# Minibinder design review: a manganese transport regulator

The target is a manganese transport regulator from Eubacteriales.

Target sequence: MTHQYKSQYRTVRGYQLDNQQENELTSAMEDYLEMVCRQCKENGYTRVSRISELLNVRPSSASKMIARLVKLGYLKYDAYESILLEEKGEQAGTYLLYRHDIVEQFLRLIGNNNPLKEVELIEHSLNSSTVEQVSILLDFFEENISLKKQYMEYSKKKSVIIDTLQK

Starting binder sequence: MSSRELLEELLALLRRRGNGPAYRMIKRMIRRALRNGGNSPDLRFIIRQFMFRRREDPEFFREFMRILSRFDPELVRYLLREMRRRQ

The predicted pose of the binder on its target:
Amino acid sequence: MTHQYKSQYRTVRGYQLDNQQENELTSAMEDYLEMVCRQCKENGYTRVSRISELLNVRPSSASKMIARLVKLGYLKYDAYESILLEEKGEQAGTYLLYRHDIVEQFLRLIGNNNPLKEVELIEHSLNSSTVEQVSILLDFFEENISLKKQYMEYSKKKSVIIDTLQK
Amino acid sequence: MSSRELLEELLALLRRRGNGPAYRMIKRMIRRALRNGGNSPDLRFIIRQFMFRRREDPEFFREFMRILSRFDPELVRYLLREMRRRQ
């Protein structure tokens, strides 16, 4: 027992501040870039008003964040004020979409049939090495269907289906 | 060649040659596109991921372009013009 050992634990806010110092994108910026990437994937472009609506934020907040992403080289405006991905933004945004899918598939594997809220709350906290290991775990079960089935049977025996996860 | 057949051939290429997080990511994108029928914006997005990495493994990229040319030779001609323009 040593109280002299430097604590590695922090509050959620403390971890968020550490991440801001180490990463170019904050969690909020990642949410915006991810949504812009979704919209550009579907439609080729997006607009501030659409992003504001989809993220349920004020248009002024969306405008400011998008302008910051443009300044950092992730996004650009065209002549009609449509928002387009730069190459940097498409690469980063594609990773963010992949991370979202990985976390979603993991939560479904462990019994969460409506995982969107939990995905949105936790995905920003995972570093890339963690996402990679979860991806490998998912691949392992996809490549070993009999083992996946055994896990799901074991999980069912050890748990009661939680009504909130089923709804 | 159909979109589904293209995606299946690209997946096979990645299984032979793909190592590391980027290739694992692309493999999952392809599997998602296959679940969605293969005719979506996902396909164009997947193709761009291969284009972004064209210089990392030129032999891999040549195989990718060969497969793509059987699917859509006009797209390949367009992509080659864009590569020359961007030097």

All structures here are generated by modelling, and every effect on binding is predicted from them rather than measured.

## Binder Arg24 and the face of helix 3

The first variant combines R24E, D42N, F45M and F52Y, and its predicted binding outlook is strongly negative. In the starting design, which serves as the baseline, binder Arg24 on helix 2 forms salt bridges with target Glu132 and Asp139 and rests against Ser135 and Ile136. On helix 3, binder Asp42 pairs with target Lys41, while binder Phe45 and Phe52 supply packing. The variant has no reliable bound position. An acid facing two target acids is a plausible cause, although any of the four mutations could contribute.

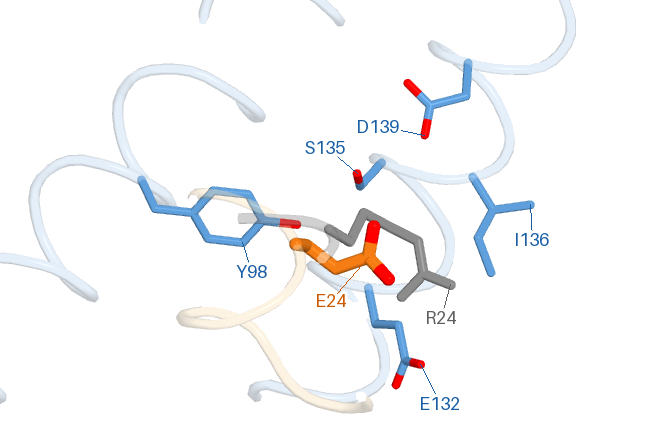
R24E with target Tyr98, Glu132, Ser135, Ile136 and Asp139; the old side chain is gray, the new one orange and the target's residues blue. These views use one predicted model apiece and draw its polar contacts as dashes; the text counts only contacts that most of the models share.

Computed for F52L: essentially unaltered binding to the target. Leucine lies against the same target residues as phenylalanine, Glu87, Glu90 and Gln91, which suggests that this site does not need an aromatic ring. The baseline stays as it is.

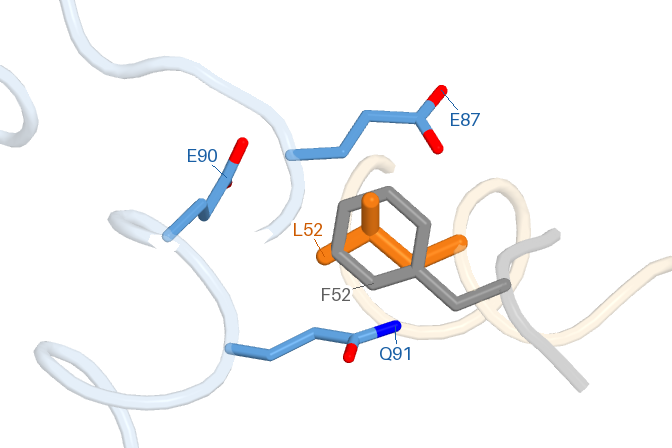
F52L beside target Glu87, Glu90 and Gln91.

If R24F is made, binding is likely to be poorer. The ring still touches target Ile136, but both salt bridges disappear. Hydrophobic bulk seems a poor substitute for positive charge between target Glu132 and Asp139.

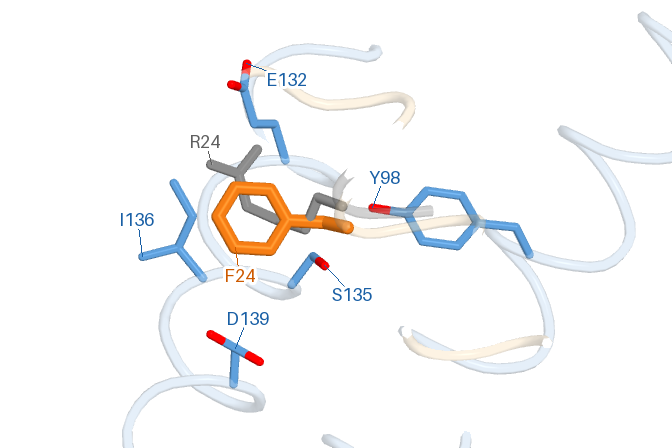
R24F with target Glu132, Ile136 and Asp139.

Together, R24E, P41A, F45Y and F52W are predicted to destabilize the complex severely. Binder Pro41 only grazes target Lys41 in the baseline, whereas the other three positions make substantial contacts. The variant cannot be placed with confidence, so charge reversal at binder position 24 is again a suspect without being isolated.

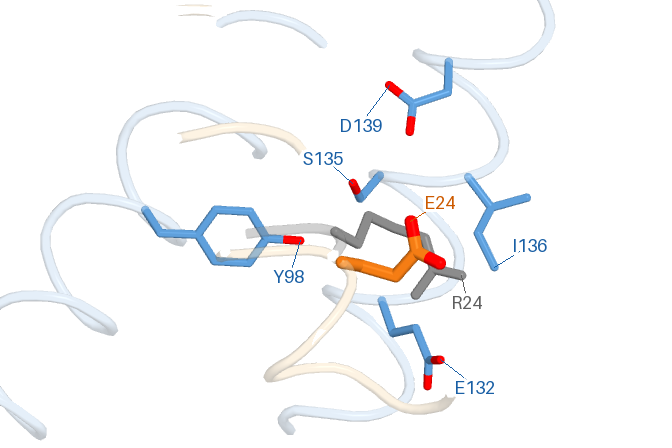
R24E among target Glu132, Ser135, Ile136 and Asp139.

Against the baseline, the expected binding outcome for R24I is a loss. Isoleucine fits against target Ser135, Ile136 and Asp139 but cannot form salt bridges, and binder Arg28 also loses its bridge to Asp139. New bridges from binder Arg15 and Lys27 to target Glu143 apparently do not compensate. Like R24F, this points to the value of arginine's charge, and Arg24 stays.

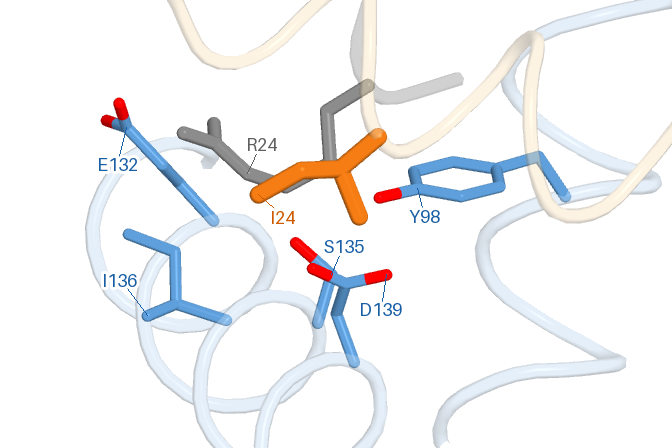
R24I near target Glu132, Ser135, Ile136 and Asp139.

## The middle of helix 2 and its neighbours

For M29F, the predicted binding outlook is strongly positive. Binder Met29 reaches only target Thr94, while phenylalanine also lies against Leu97 and Tyr98. The broad, rigid ring probably covers this largely nonpolar stretch of target helix better than the thin methionine chain. Nearby, binder Lys27 gains a salt bridge to target Glu143, although helix 3 gives up some packing. M29F is carried forward into the baseline.

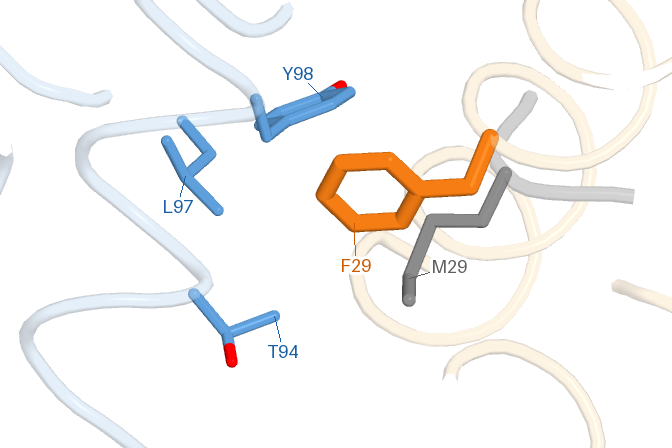
M29F with target Thr94, Leu97 and Tyr98.

Computed for K27Y: weaker binding. Binder Lys27 bridges to target Asp139 and Glu143, whereas tyrosine merely leans on Asp139. Binder Arg31 loses its bridge to Glu143 as well. Reduced charge pairing with this acidic patch is the likely cost, and the mutation is dropped.

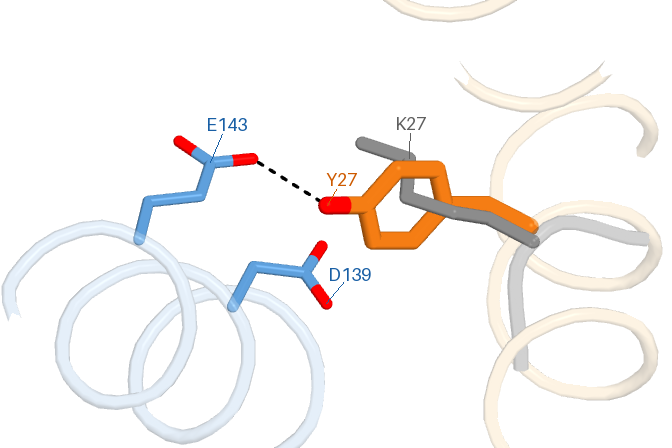
K27Y beside target Asp139 and Glu143.

If E9R, K27I, F29L and P41R are made together, binding is likely to be much poorer. Binder Leu29 only brushes target Lys41 and Thr94, giving up the ring's contacts with Leu97 and Tyr98, and binder Ile27 retains neither salt bridge. Binder Arg41 adds a hydrogen bond to the backbone of target Glu42, while binder position 9 has no steady contact before or after. The losses on helix 2 seem the best explanation, though their shares cannot be separated.

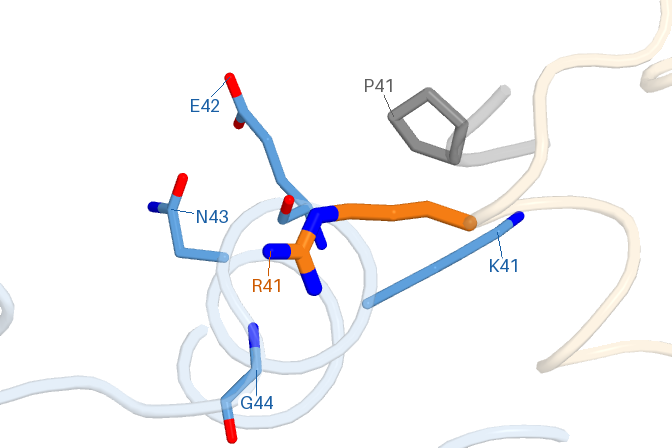
P41R with target Lys41, Glu42, Asn43 and Gly44.

The modelled outcome of R24I, F45Y, R48N and F52N is a greatly destabilized complex. In the baseline, binder Arg48 pairs with target Glu90, binder Phe52 rests on that same glutamate, and binder Phe45 meets target Lys41 and Thr94. No dependable arrangement emerges for the variant. R24I is already unfavorable alone in the starting design, and the short asparagines may also cost helix 3 its hold.

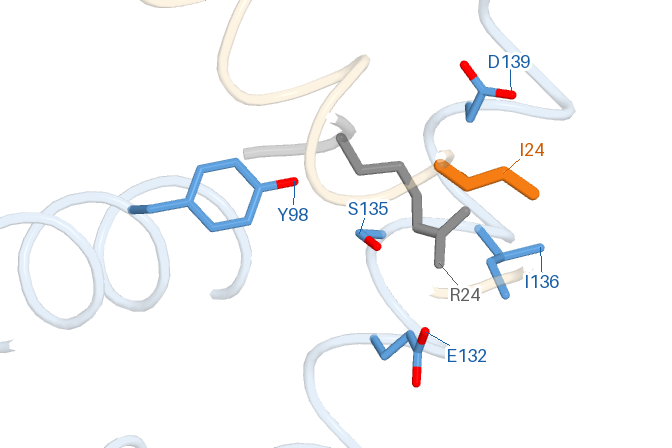
R24I with target Tyr98, Glu132, Ile136 and Asp139.

Relative to the baseline, M25Y, R31A, R35A and F52H give a large predicted loss in binding. Binder Tyr25 keeps methionine's contact with target Tyr98 but not with Thr94. The alanines remove the salt bridges from binder Arg31 to target Glu143 and from binder Arg35 to target Asp101. Binder His52 gains a hydrogen bond to target Glu90, seemingly too little to offset the lost packing and charge.

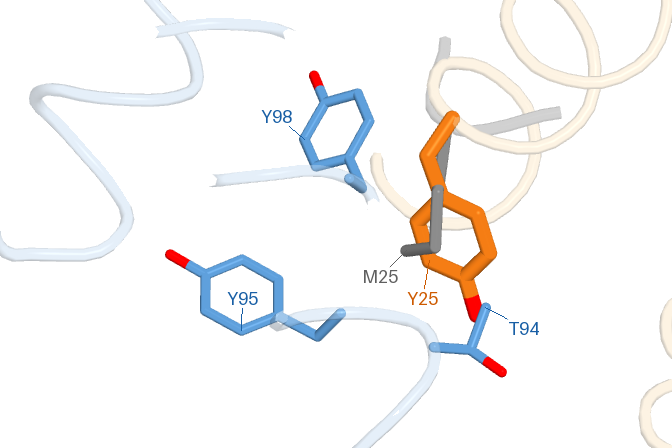
M25Y beside target Thr94, Tyr95 and Tyr98.

## Helix 2 along target Tyr98 and Asp101

The binding outlook for R35H is likely neutral. Binder Arg35 pairs with target Asp101 and touches Gln105, while histidine makes no lasting contact. That bridge appears dispensable, perhaps because binder Arg28 and Arg32 also pair with Asp101. The baseline keeps Arg35.

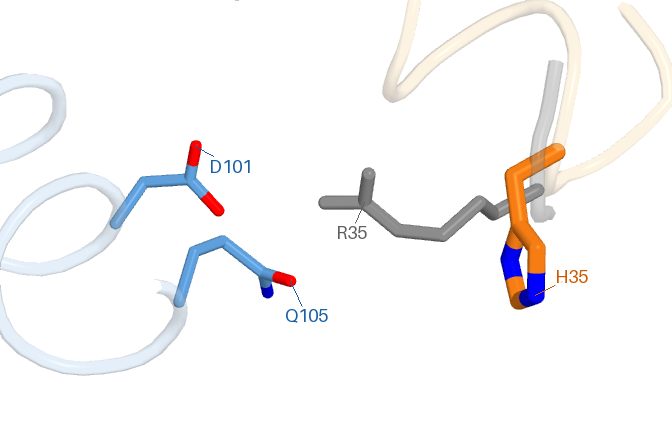
R35H with target Asp101 and Gln105.

Computed for R24E, K27Y, R28Y and F45Y: much weaker binding. Binder Glu24 hydrogen-bonds to target Ser135 but sits close to the like charge of Asp139. Binder Tyr27 and Tyr28 hydrogen-bond to target Glu143 and Asp101, respectively, in place of salt bridges, and binder Tyr45 hardly reaches the target. Removing three positive charges from a helix that faces so many acids, and adding a negative one, probably accounts for much of the result.

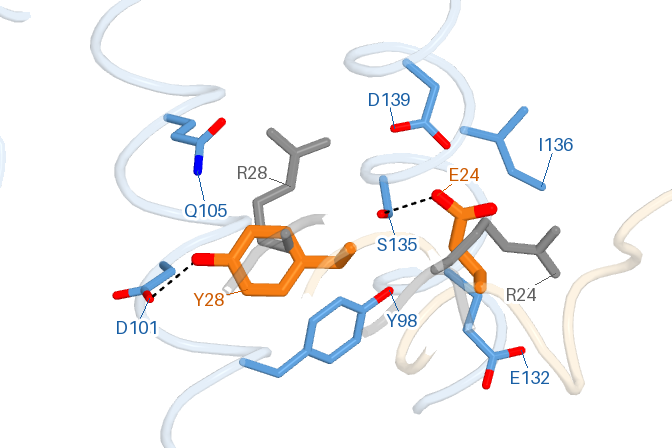
R28Y and R24E with target Tyr98, Asp101, Glu132, Ser135 and Asp139.

If F29E is made, binding is likely to be far poorer. Glutamate finds a salt bridge with target Lys41 but abandons the ring's packing on Thr94, Leu97 and Tyr98. Binder Arg32 also ends up near the like charge of target Lys41. This single mutation supports the view that binder position 29 needs nonpolar coverage, which a new salt bridge does not replace.

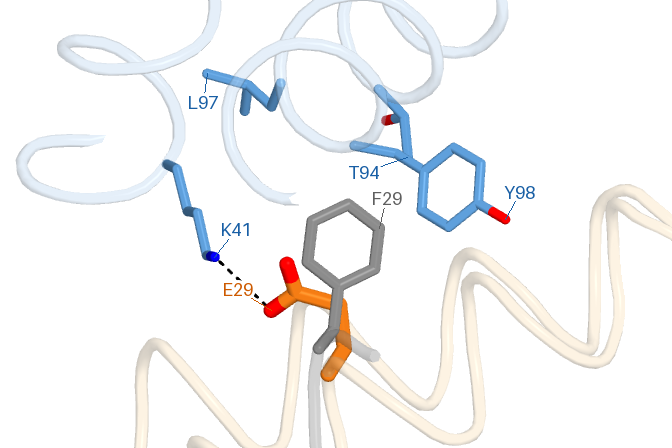
F29E with target Lys41, Thr94, Leu97 and Tyr98.

## Helices 2 and 3 across the binding face

The combination of M25W, P41N, R44E and Q49N is predicted to destabilize the complex sharply. In the baseline, binder Met25 nestles against target Thr94 and Tyr98, binder Pro41 meets target Glu42, and binder Arg44 and Gln49 make only glancing contacts. Tryptophan may be too bulky, and binder Glu44 may repel target Glu42, but there is no trustworthy model of the bound variant to check either idea.

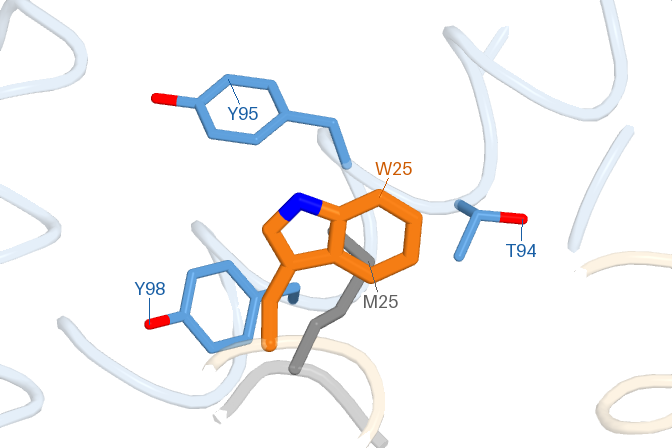
M25W beside target Thr94, Tyr95 and Tyr98.

Compared with the baseline, the expected binding outcome for R15E, M25Q, F29R and R35S is a heavy loss. Binder Arg15 is marginal to the interface, and Arg35 tolerates histidine, but Met25 and Phe29 together cover target Thr94, Leu97 and Tyr98. Making both polar is the likeliest problem, although the variant yields no convincing bound structure.

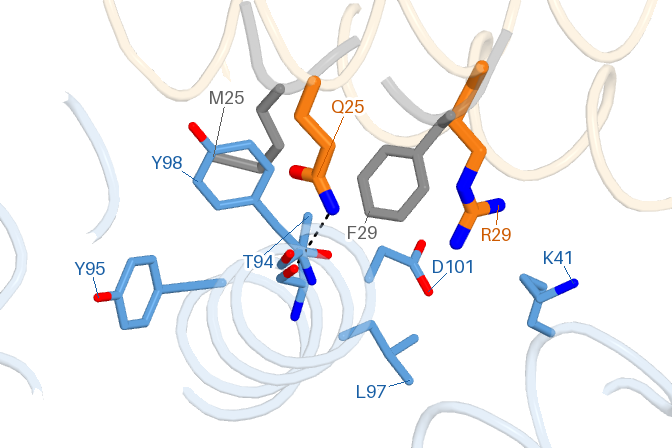
M25Q and F29R with target Thr94, Tyr95, Leu97 and Tyr98.

R32Q has a binding outlook that is likely neutral. Binder Arg32 bridges to target Asp101 and Glu104, and glutamine replaces these with a hydrogen bond to Asp101. A neutral polar side chain seems sufficient here, but the baseline is not updated.

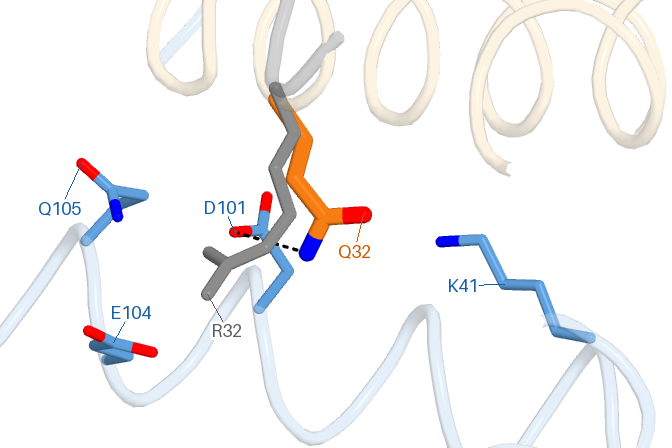
R32Q with target Lys41, Asp101, Glu104 and Gln105.

Computed for P21R, M25R, R28Q and R48L: far weaker binding. In the baseline, binder Pro21 touches target Glu132, binder Arg28 pairs with target Asp101 and Asp139, and binder Arg48 pairs with target Glu90. The variant removes both of those arginines and puts a charge where binder Met25 lies on target Tyr98. Its bound position is uncertain, so the cause cannot be narrowed further.

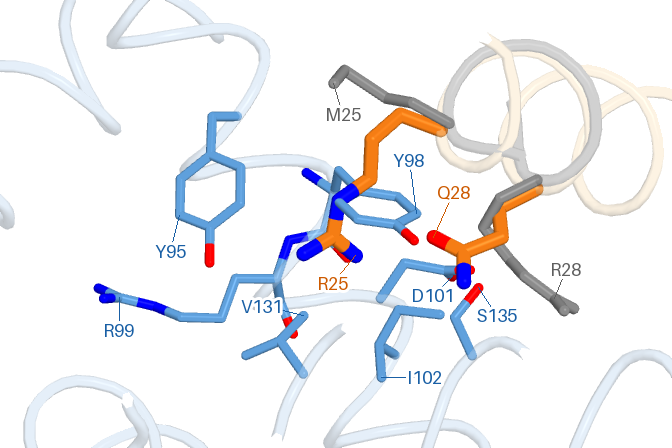
R28Q and M25R, with the variant laid onto the baseline's pose, near target Tyr95, Tyr98, Asp101 and Ile102.

If G20V, R28H, R32Q and F52L are made together, binding is likely to be better. Binder His28 stays against target Tyr98, and both it and binder Gln32 hydrogen-bond to target Asp101 in place of the arginines' salt bridges. Binder Leu52 touches target Glu87 as well as Glu90, while binder Val20, in a loop, makes no steady contact.

Elsewhere, binder Arg24 regains its bridge to target Asp139, binder Arg44 hydrogen-bonds to the backbone of target Lys41, and binder Gln49 to target Thr94, although binder Lys27 loses both its bridges. Less crowding of long, positive side chains around Asp101 may let the helices settle differently. R32Q and F52L are each neutral in earlier variants, and G20V and R28H are never tried alone, so no one mutation earns the credit. All four are carried forward.

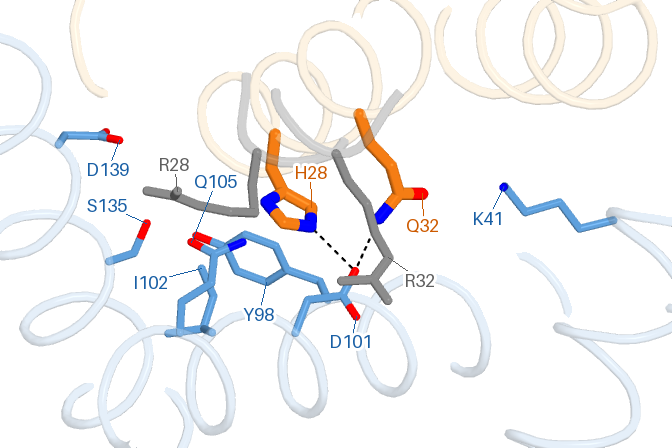
R28H and R32Q with target Lys41, Tyr98, Asp101 and Asp139.

## The whole interface

The best design overall carries G20V, R28H, M29F, R32Q and F52L, and is predicted to bind far better than the start, with a confidently modelled interface.

Final binder sequence: MSSRELLEELLALLRRRGNVPAYRMIKHFIRQALRNGGNSPDLRFIIRQFMLRRREDPEFFREFMRILSRFDPELVRYLLREMRRRQ

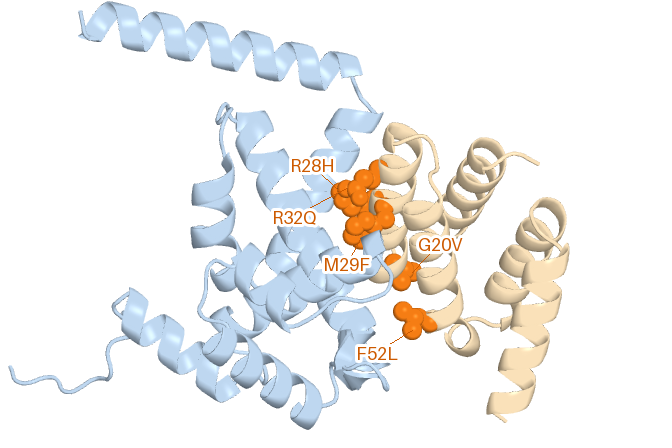
The final complex, with the target pale blue, the binder pale orange and the side chains that differ from the start as orange spheres.

The predictions favor a nonpolar center on binder helix 2, flanked by partners for the target's acids. The clearest evidence is for binder Phe29 over target Thr94, Leu97 and Tyr98, and for binder Arg24 between target Glu132 and Asp139. Binder Met25 completes the center, though its replacements appear only in combinations. Lysine is preferred to tyrosine at binder position 27, even though its bridges are absent from the final model. Near target Asp101, hydrogen bonds from binder His28 and Gln32 appear sufficient, while binder Arg31 pairs with target Asp139.

On helix 3, the favored design keeps binder Phe45 for packing, Asp42 and Arg48 opposite target Lys41 and Glu90, and Gln49 against target Thr94, although none is tested singly. Binder position 52 accepts leucine or phenylalanine. The predictions argue against a hydrophobic or acidic residue at binder position 24, a charge in the nonpolar center, and variants that strip several positive charges from the side facing target Glu132, Asp139 and Glu143.